# Editing an antibody against the sulfur carrier protein ThiS

Our starting design was an antibody Fv, modelled on the surface of the sulfur carrier protein ThiS from Mucispirillum.

The target: MNVKINGENHTFNDNITLENIIKELNITINSIVAEVNGQVITKEKFSNTVIKDNDVIELIKFVGGG

The starting design: VH: QVQLQESGPGLVKPSETLSLTCTVSGGSISGGSSVYGWIRQPPGKGLEWIGSIFNIELTSYNPSLKSRVTISVDTSKNQFSLKMNSMTAADTAVYYCARLERVRSAFSRYTPTPVFKYWGQGTLVTVSS VL: QSALTQPPSVSGAPGQRVAISCTGSSANIGAGDDVHWYQQLPRTAPKLLIYGINKRPSGVPDRFSGSQSGTSASLVITGLQPEDEADYFCQSIDDSLDSYVFGTGTKVTVL

The predicted pose of the binder on its target:
């Protein structure tokens, strides 16, 4: 499936979680907050957030958000 | 282009609550993974981050101030606000609102770093009896 | 006590080079948190000068440059001009304090 992360296209397996995307990209999870299609997702929800085809993900280092 | 303007009283009595408002123009406060924050600077001294709000929704505060600070948003007025309880003379400072922007990090390909890109002009708040 | 320490002042003659250090720790600069720099002219708000270690926003002359290594960062001004007389602050994120942290500030004086 195709996913846009911070304006760049990526390809992942179907039914991947946001947590697993972050691991595959080798991103340190501390102080990370995400927006998936404009919805704020905090790190305690990363493992329960399933990413769909053509989702738009914005990741940002945010103090106190992770 | 985004512009920010602080408003509120310039004088606060000890033990009272400071209430400041930042009016944002040239862009909506409620979109685009935006981050807004408050910073203060005692006269002749350095800058101290007070707190921030991500996408109008997720607040974060400097731990040294967290017990007495609240940031809130009024989307209908395109404003965000600071309340700071129990003011003392040590809280006398110029208070700035700011918009943080995401920029590419030199160390992380996928996690942009926030910078304090747009600043208000600042408003002096004096705590005096 | 400050997470990011800068010299209180530096000075140089017009045309000279000055450097401003920003000394941090493994909890901020050493953890891979980018350093940004702000210029504050007298009685004005801070202005973003350098971001992402060494990048300049539009309108900032190329005589301003930045670097970062280990737990420290540096801002260099070459070809020093009278209008560069200002306060300069570094800024990063401190993972231990869970805070945005600003350096102690450096006053640049043009002789």
């Amino acid at each position: 499936m195709n996913v846009k992360i911070n304006g760049e296209n990526h390809t992942f397996n179907d039914n991947i979680t946001l947590e697993n995307i972050i691991k595959e990209l080798n991103i340190t999870i501390n102080s990370i907050v995400a927006e998936v299609n404009g919805q704020v997702i905090t790190k305690e929800k990363f493992s329960n957030t399933v990413i769909k085809d053509n989702d738009v993900i914005e990741l940002i280092k945010f103090v106190g958000g992770g | 282009q985004v512009q920010l303007q602080e408003s509120g009283p310039g004088l606060v009595k000890p033990s009272e609550t400071l209430s400041l408002t930042c009016t944002v123009s040239g862009g909506s406060i409620s979109g685009g993974s935006s981050v807004y924050g408050w910073i203060r600077q005692p006269p002749g001294k350095g800058l101290e981050w007070i707190g921030s709000i991500f996408n109008i929704e997720l607040t974060s505060y400097n731990p040294s101030l967290k017990s007495r600070v609240t940031i809130s948003v009024d989307t209908s007025k395109n404003q965000f606000s600071l309340k700071m309880n129990s003011m003392t003379a040590a809280d006398t400072a110029v208070y700035y609102c700011a918009r943080l922007e995401r920029v590419r990090s030199a160390f992380s390909r996928y996690t942009p770093t926030p910078v304090f890109k747009y600043w208000g002009q600042g408003t002096l708040v004096t705590v005096s009896s | 006590q400050s997470a990011l320490t800068q010299p209180p002042s530096v000075s140089g003659a017009p045309g000279q080079r000055v450097a401003i250090s920003c000394t941090g720790s493994s909890a901020n600069i050493g953890a891979g948190d980018d350093v940004h720099w702000y210029q504050q002219l007298p009685r004005t708000a801070p202005k973003l000068l350098i971001y992402g270690i060494n990048k300049r926003p539009s309108g900032v002359p190329d005589r301003f440059s930045g670097s970062q290594s280990g737990t420290s960062a540096s801002l260099v001004i070459t070809g020093l001009q009278p209008e560069d007389e200002a306060d300069y602050f570094c800024q990063s994120i401190d993972d231990s304090l869970d805070s945005y942290v600003f350096g102690t500030g450096t006053k640049v004086t043009v002789l």

Every structure and every verdict on binding here was computed, not measured. Numbering runs sequentially along each chain; antibody residues carry VH or VL, and all others belong to the target.

At the outset, CDR-H2 lay across V33, V40 and F62, while CDR-H3 reached from I60 to N6, L25 and I27. The light chain made salt bridges with K61 and touched V63 and G64 in the target's tail.

## Round 1: VH R102->H

We began in CDR-H3, where VH R102 rested against I60. Changing it to histidine left predicted binding essentially unchanged. Histidine touched I60 too, so either side chain apparently served that contact. The starting design remained the current lead.

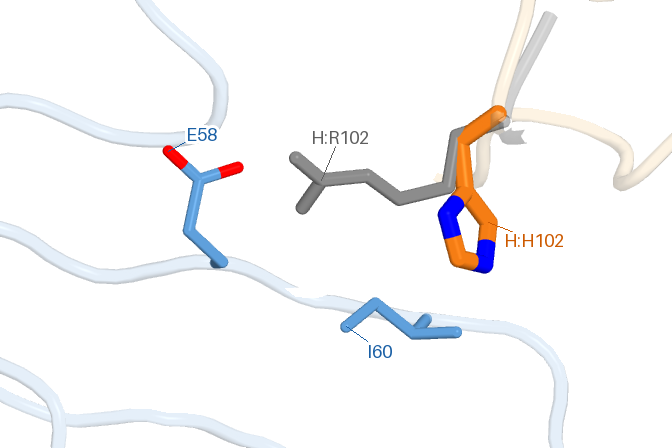
VH R102->H, with the old side chain in gray, the new one in orange, and target E58 and I60 in blue. Each close-up shows one of several predicted models, with close polar atoms joined by dashes; the text counts only contacts that most of the models share.

## Round 2: VH Y110->P

Further along that loop, VH Y110 leaned on L25 and I27 and hydrogen-bonded to N6 through its backbone. With proline there, modelled binding stayed put.

Proline kept the N6 bond and the I27 contact, but not L25. Elsewhere, a backbone bond from VH P112 to K61 disappeared and one from VH Y61 to G64 formed, so gains may have offset losses. The edit was not kept.

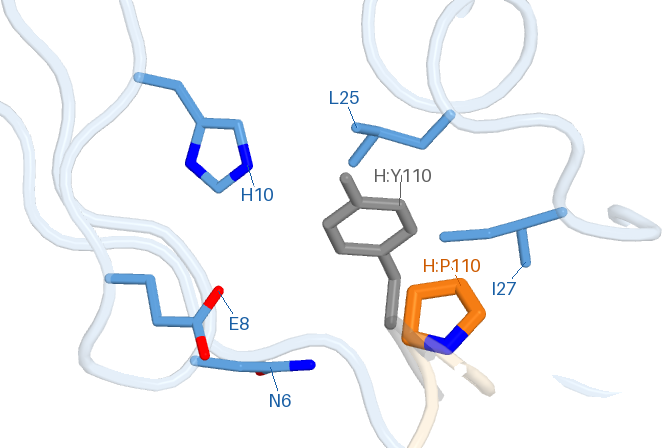
VH Y110->P beside target N6, E8, H10, L25 and I27.

## Round 3: VL D98->G

Over in CDR-L3, VL D98 touched G64 and hydrogen-bonded to its backbone. Per the model, glycine probably did not alter affinity. It only grazed V63 and G64, suggesting that the aspartate contributed little net benefit in this arrangement. The current lead stood.

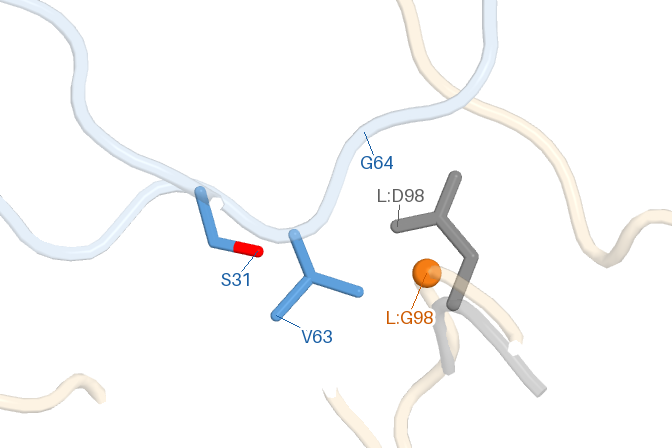
VL D98->G with target S31, V63 and G64.

## Round 4: VH S60->Q

VH S60, in CDR-H2, sat against F62 and G64 and hydrogen-bonded to the V63 backbone. Glutamine made no real difference to predicted complex formation.

It retained only the F62 contact, but VH W49 and VH Y61 now engaged G64, perhaps compensating. Serine stayed.

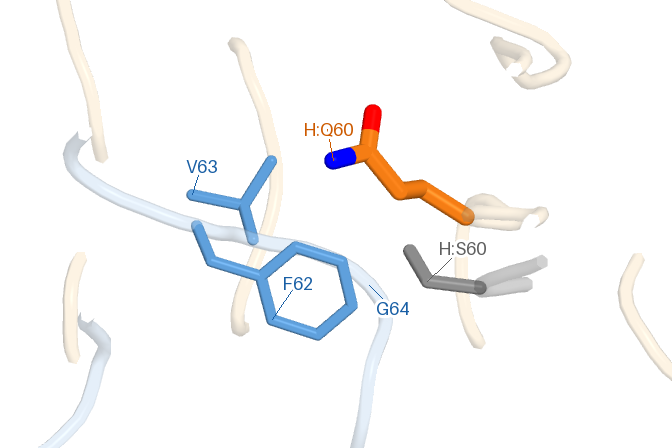
VH S60->Q alongside target F62, V63 and G64.

## Round 5: VL Y100->N

Back in CDR-L3, VL Y100 lay against V63. Replacing it with asparagine strengthened predicted binding, and this design became the current lead.

The asparagine itself hardly reached V63. However, VL D98 now packed there and hydrogen-bonded to S31, while VH N55 gained a bond to the G38 backbone. The benefit was plausibly indirect: removing a bulky ring may have let other residues settle closer.

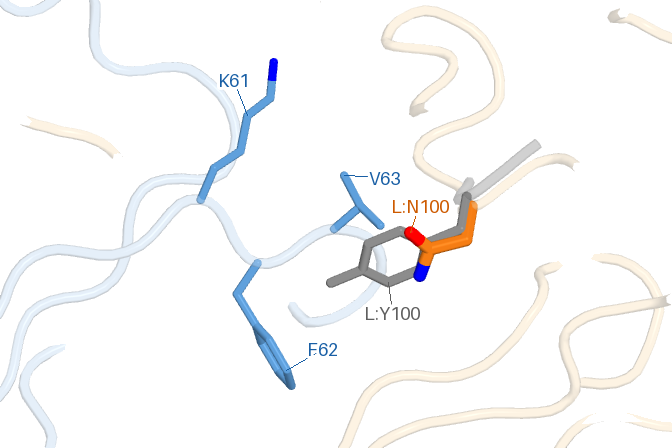
VL Y100->N near target K61, F62 and V63.

## Round 6: VH Y110->N

In the current lead, VH Y110 hydrogen-bonded to H10 as well as contacting N6, L25 and I27. What happened with asparagine was that predicted binding went down, and the edit was dropped.

The new residue made no lasting contact with the target, and VH N55 lost its hydrogen bonds. Recall that proline had been tolerated here. Both proline and tyrosine offer nonpolar surface to I27, which may be what held this stretch of loop in place.

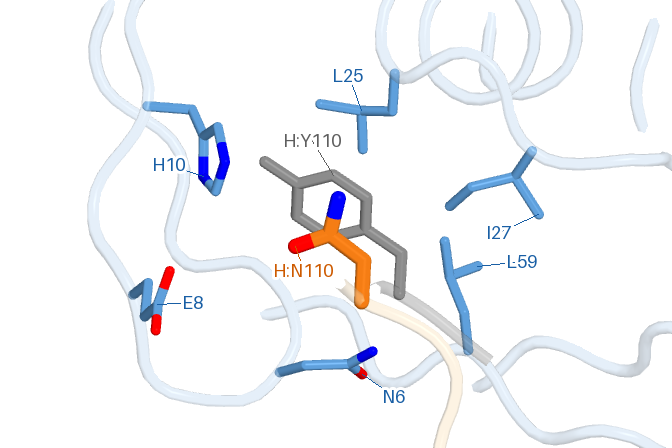
VH Y110->N among target N6, E8, H10, L25, I27 and L59.

## Round 7: VH L58->I

VH L58, in CDR-H2, covered a largely hydrophobic patch of V33, V40, T42 and F62. According to the model, isoleucine probably lowered affinity, so leucine stayed.

Isoleucine touched the same residues, but VH N55 lost its bond to G38 and VH E57 came off V40. Moving the side chain's branch closer to the backbone may have nudged the surrounding loop.

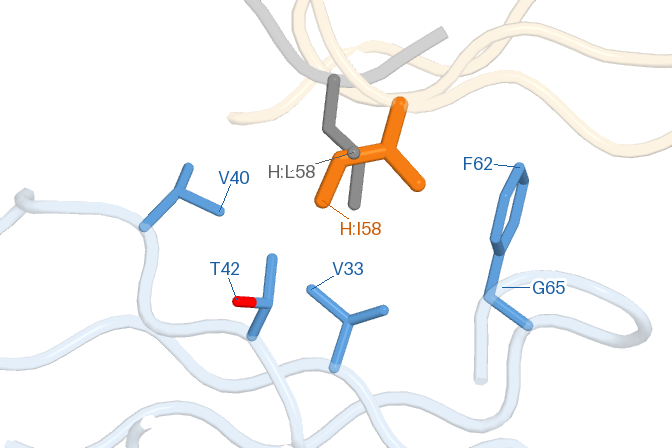
VH L58->I with target V33, V40, T42, F62 and G65.

## Round 8: VH S60->N

We returned to VH S60, still touching F62 and G64 and bonded to the V63 backbone. Asparagine's predicted consequence for complex formation was a loss, and it was set aside.

It preserved all those interactions and even added packing against V63. The contacts do not explain this result, and size alone is unconvincing, since the larger glutamine had been tolerated in the starting design.

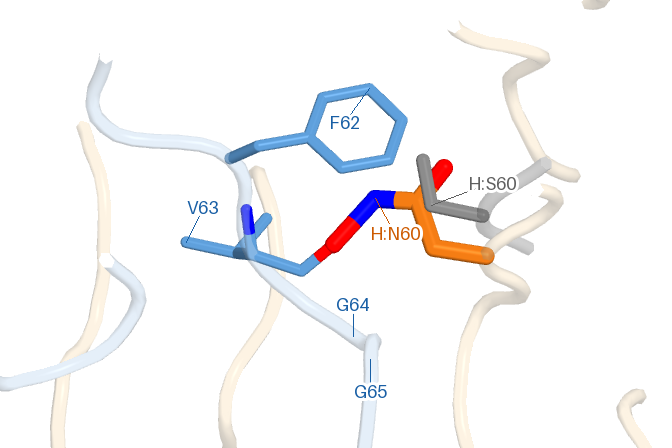
VH S60->N beside target F62, V63, G64 and G65.

## Round 9: VH V35->I

In CDR-H1, VH V35 only brushed I60 and F62. Enlarging it to isoleucine left computed binding about the same. Although VH Y61 gained a backbone bond to G64, the isoleucine remained peripheral, its extra carbon apparently adding little packing. The current lead did not change.

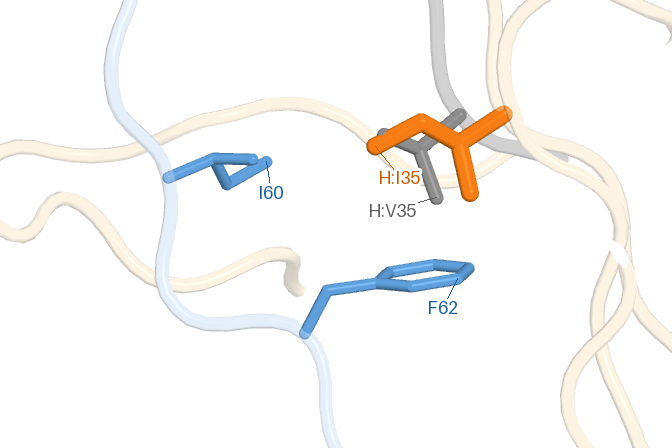
VH V35->I near target I60 and F62.

## Round 10: VL S99->Y

VL S99, in CDR-L3, made only glancing contact with V63. With tyrosine in its place, predicted binding went down.

The ring engaged V63 no better. VH V35 picked up F62, while VH N55 lost its bond to G38. The added bulk may have shifted the fit, though the local contacts offered no clear cause. The edit was discarded.

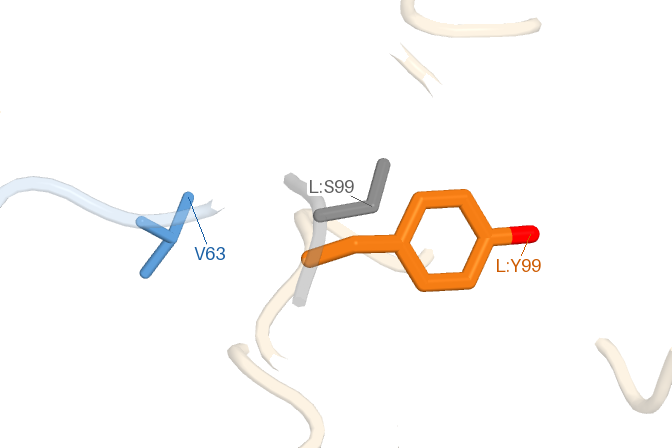
VL S99->Y and target V63.

## Round 11: VH N55->H

VH N55, in CDR-H2, rested on V40 and hydrogen-bonded to E35 and the G38 backbone. Per the model, histidine probably reduced affinity, so asparagine remained.

Histidine kept V40 but made neither hydrogen bond, and both VH E57 and VH L58 lost their hold on V40. The ring likely could not reproduce the compact amide's geometry at this spot.

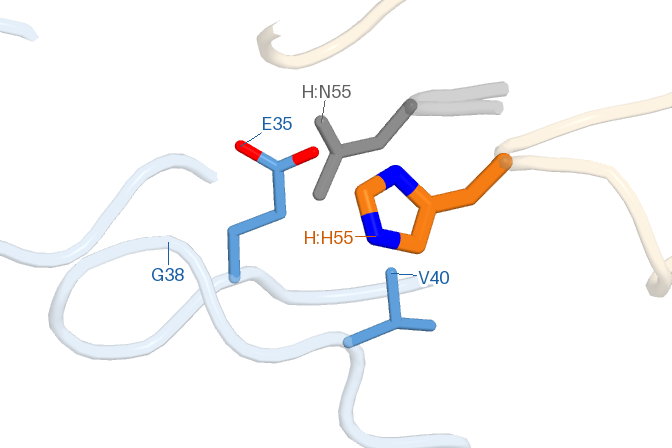
VH N55->H with target E35, G38 and V40.

## Round 12: VH T111->M

In CDR-H3, VH T111 sat against I32. For predicted complex formation, methionine meant a loss, and it was not carried forward.

The long side chain reached I27, I29, L59, I60 and K61. But VH Y110 came away from I27, and VH P112 lost its backbone bond to K61. Methionine seems to have made its contacts at its neighbours' expense, so touching more of the target was not enough.

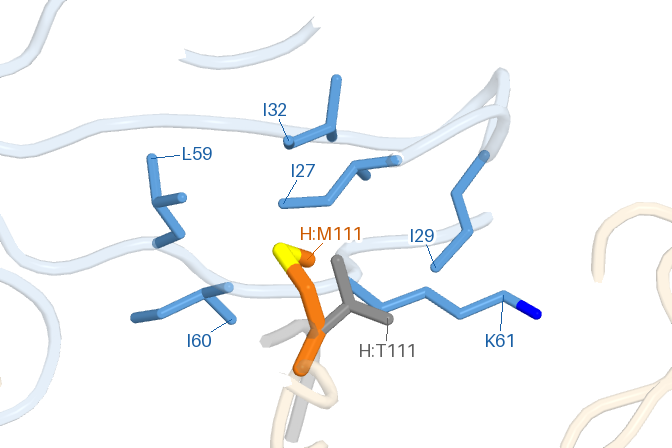
VH T111->M among target I27, I29, I32, L59, I60 and K61.

## Round 13: VL D98->Y

By now, VL D98 hydrogen-bonded to S31, lay against V63, and held the G64 backbone through both its own backbone and its side chain. Tyrosine weakened predicted binding, and the current lead stood.

The ring merely skimmed V63, and those hydrogen bonds vanished. Why had glycine been tolerated? Perhaps the aspartate mattered more after VL Y100->N, or perhaps tyrosine's bulk imposed a cost that glycine avoided.

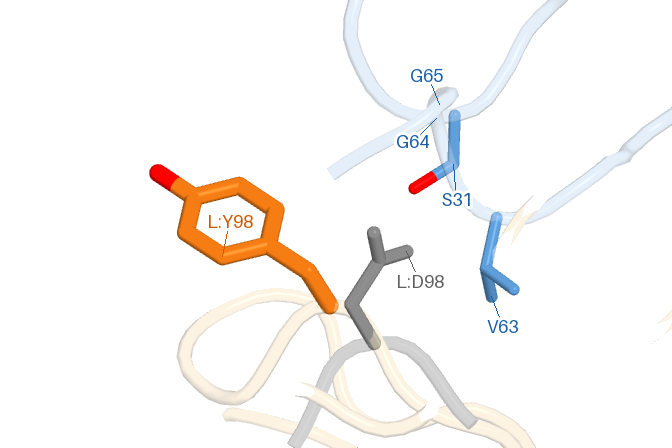
VL D98->Y near target S31, V63, G64 and G65.

## Round 14: VH P112->L

VH P112, in CDR-H3, touched L59 and shared a backbone hydrogen bond with K61. What happened with leucine was that predicted binding went up, making this design the current lead.

Leucine packed against N6, E58 and I60, and its backbone bonded to both L59 and K61. Proline lacks an amide hydrogen, so replacing it probably allowed fuller pairing with this target strand. VH R102 also gained a salt bridge to E35. Together, these gains apparently outweighed the loss of the VH N55 hydrogen bonds and the VH L58 contact with V40.

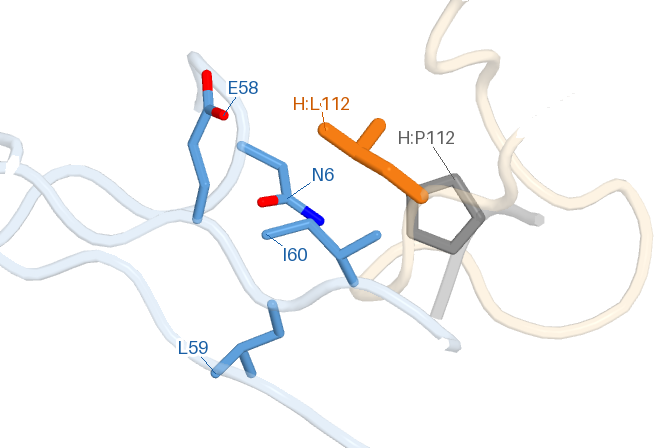
VH P112->L alongside target N6, E58, L59 and I60.

## Round 15: VH S52->P

At the beginning of CDR-H2, VH S52 lay against F62. Per the model, proline probably lowered affinity by a large margin, and the edit was rejected.

The antibody could no longer be placed reliably on the target, so there were no new contacts to interpret. Proline's constrained ring and missing amide hydrogen may have disrupted the strand supporting this loop.

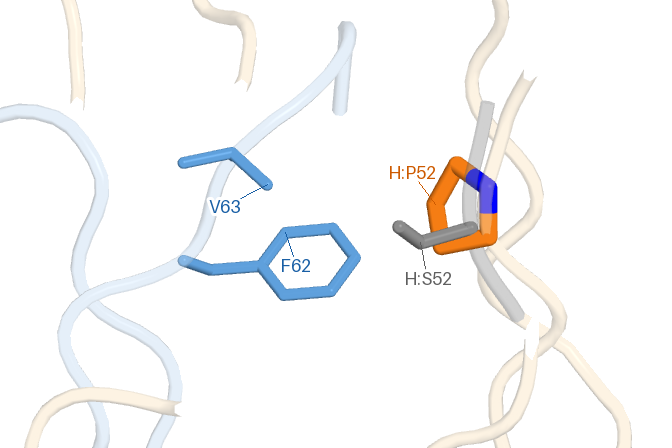
VH S52->P with target F62 and V63.

## Round 16: VH T111->I

In the current lead, VH T111 made only light contact with N6, I27, I32, L59, I60 and K61. Isoleucine's predicted consequence for complex formation was a gain, and the edit joined the current lead.

Its contacts were similarly faint and no longer included I60. Meanwhile, VH N55 replaced VH S33 as a hydrogen-bond partner of E35. These changes do not clearly explain the gain. Possibly a compact, branched, nonpolar residue suited these mostly hydrophobic surroundings without the disruption that methionine had brought to the earlier design.

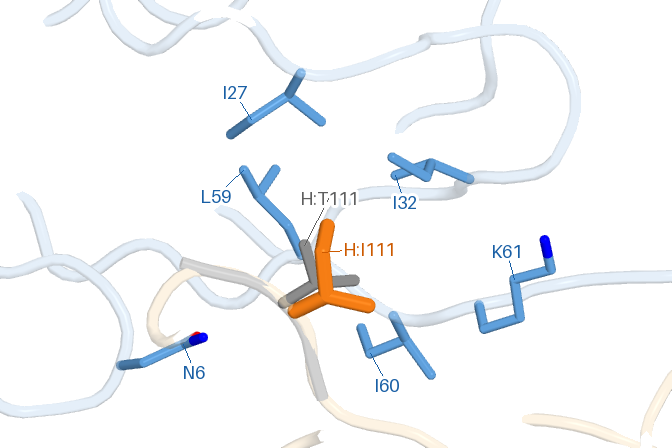
VH T111->I among target N6, I27, I32, L59, I60 and K61.

## Round 17: VH L112->D

VH L112 still touched N6, E58 and I60, with its backbone paired to L59 and K61. Changing it to aspartate weakened predicted binding, so leucine stayed.

The backbone pairing survived, but the packing was gone and a negative charge now sat beside E58. VH S60, VH Y61 and VL D98 also lost interactions with G64. Repulsion and lost packing were the likely causes, suggesting that the side chain mattered here along with the backbone.

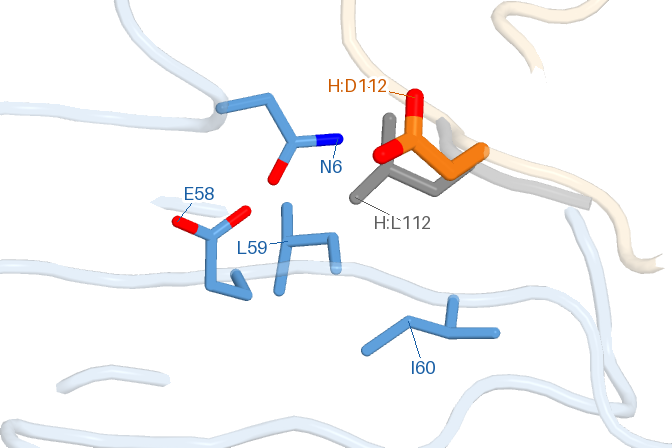
VH L112->D beside target N6, E58, L59 and I60.

## VL Y100->N + VH P112->L + VH T111->I

The best design overall carried these three edits. Its predicted binding was far better than that of the starting design, and its interface was modelled with confidence.

The final design: VH: QVQLQESGPGLVKPSETLSLTCTVSGGSISGGSSVYGWIRQPPGKGLEWIGSIFNIELTSYNPSLKSRVTISVDTSKNQFSLKMNSMTAADTAVYYCARLERVRSAFSRYILTPVFKYWGQGTLVTVSS VL: QSALTQPPSVSGAPGQRVAISCTGSSANIGAGDDVHWYQQLPRTAPKLLIYGINKRPSGVPDRFSGSQSGTSASLVITGLQPEDEADYFCQSIDDSLDSNVFGTGTKVTVL

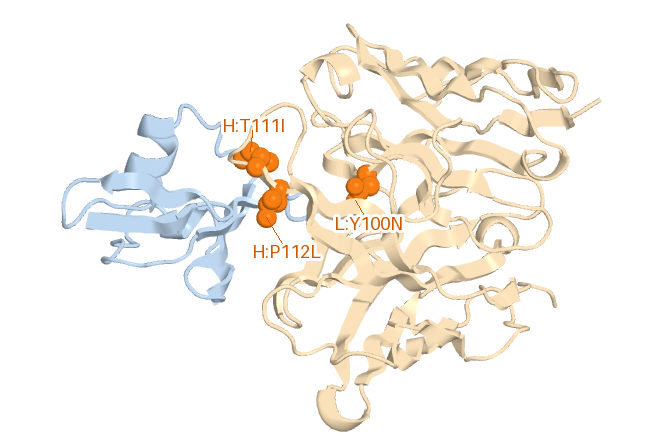
The whole final complex, with the target in pale blue, the antibody in pale orange, and the side chains of VL Y100->N + VH P112->L + VH T111->I as orange spheres.

So what did this target want from a binder? The predictions favored a CDR-H3 that paired its backbone with L59 and K61, with leucine at VH 112, isoleucine at VH 111, and nonpolar surface at VH 110 to meet I27. Complementary charges surrounded that core in the final model: VH R102 met E35 and E58, VH R104 and VH R109 met E8, and VL D33 and VL D95 met K61. Those salt bridges were not tested individually.

In CDR-H2, the predictions favored keeping leucine at VH 58 over V40 and F62, a small amide at VH 55 near E35, and serine or glutamine at VH 60. Along the target's tail, they favored the smaller asparagine at VL 100, with aspartate at VL 98 holding the G64 backbone.

They argued against aromatic rings at VL 98, VL 99 and VH 55, asparagine at VH 60 or VH 110, isoleucine at VH 58, methionine at VH 111, an acidic residue facing E58 and, most strongly, proline at VH 52.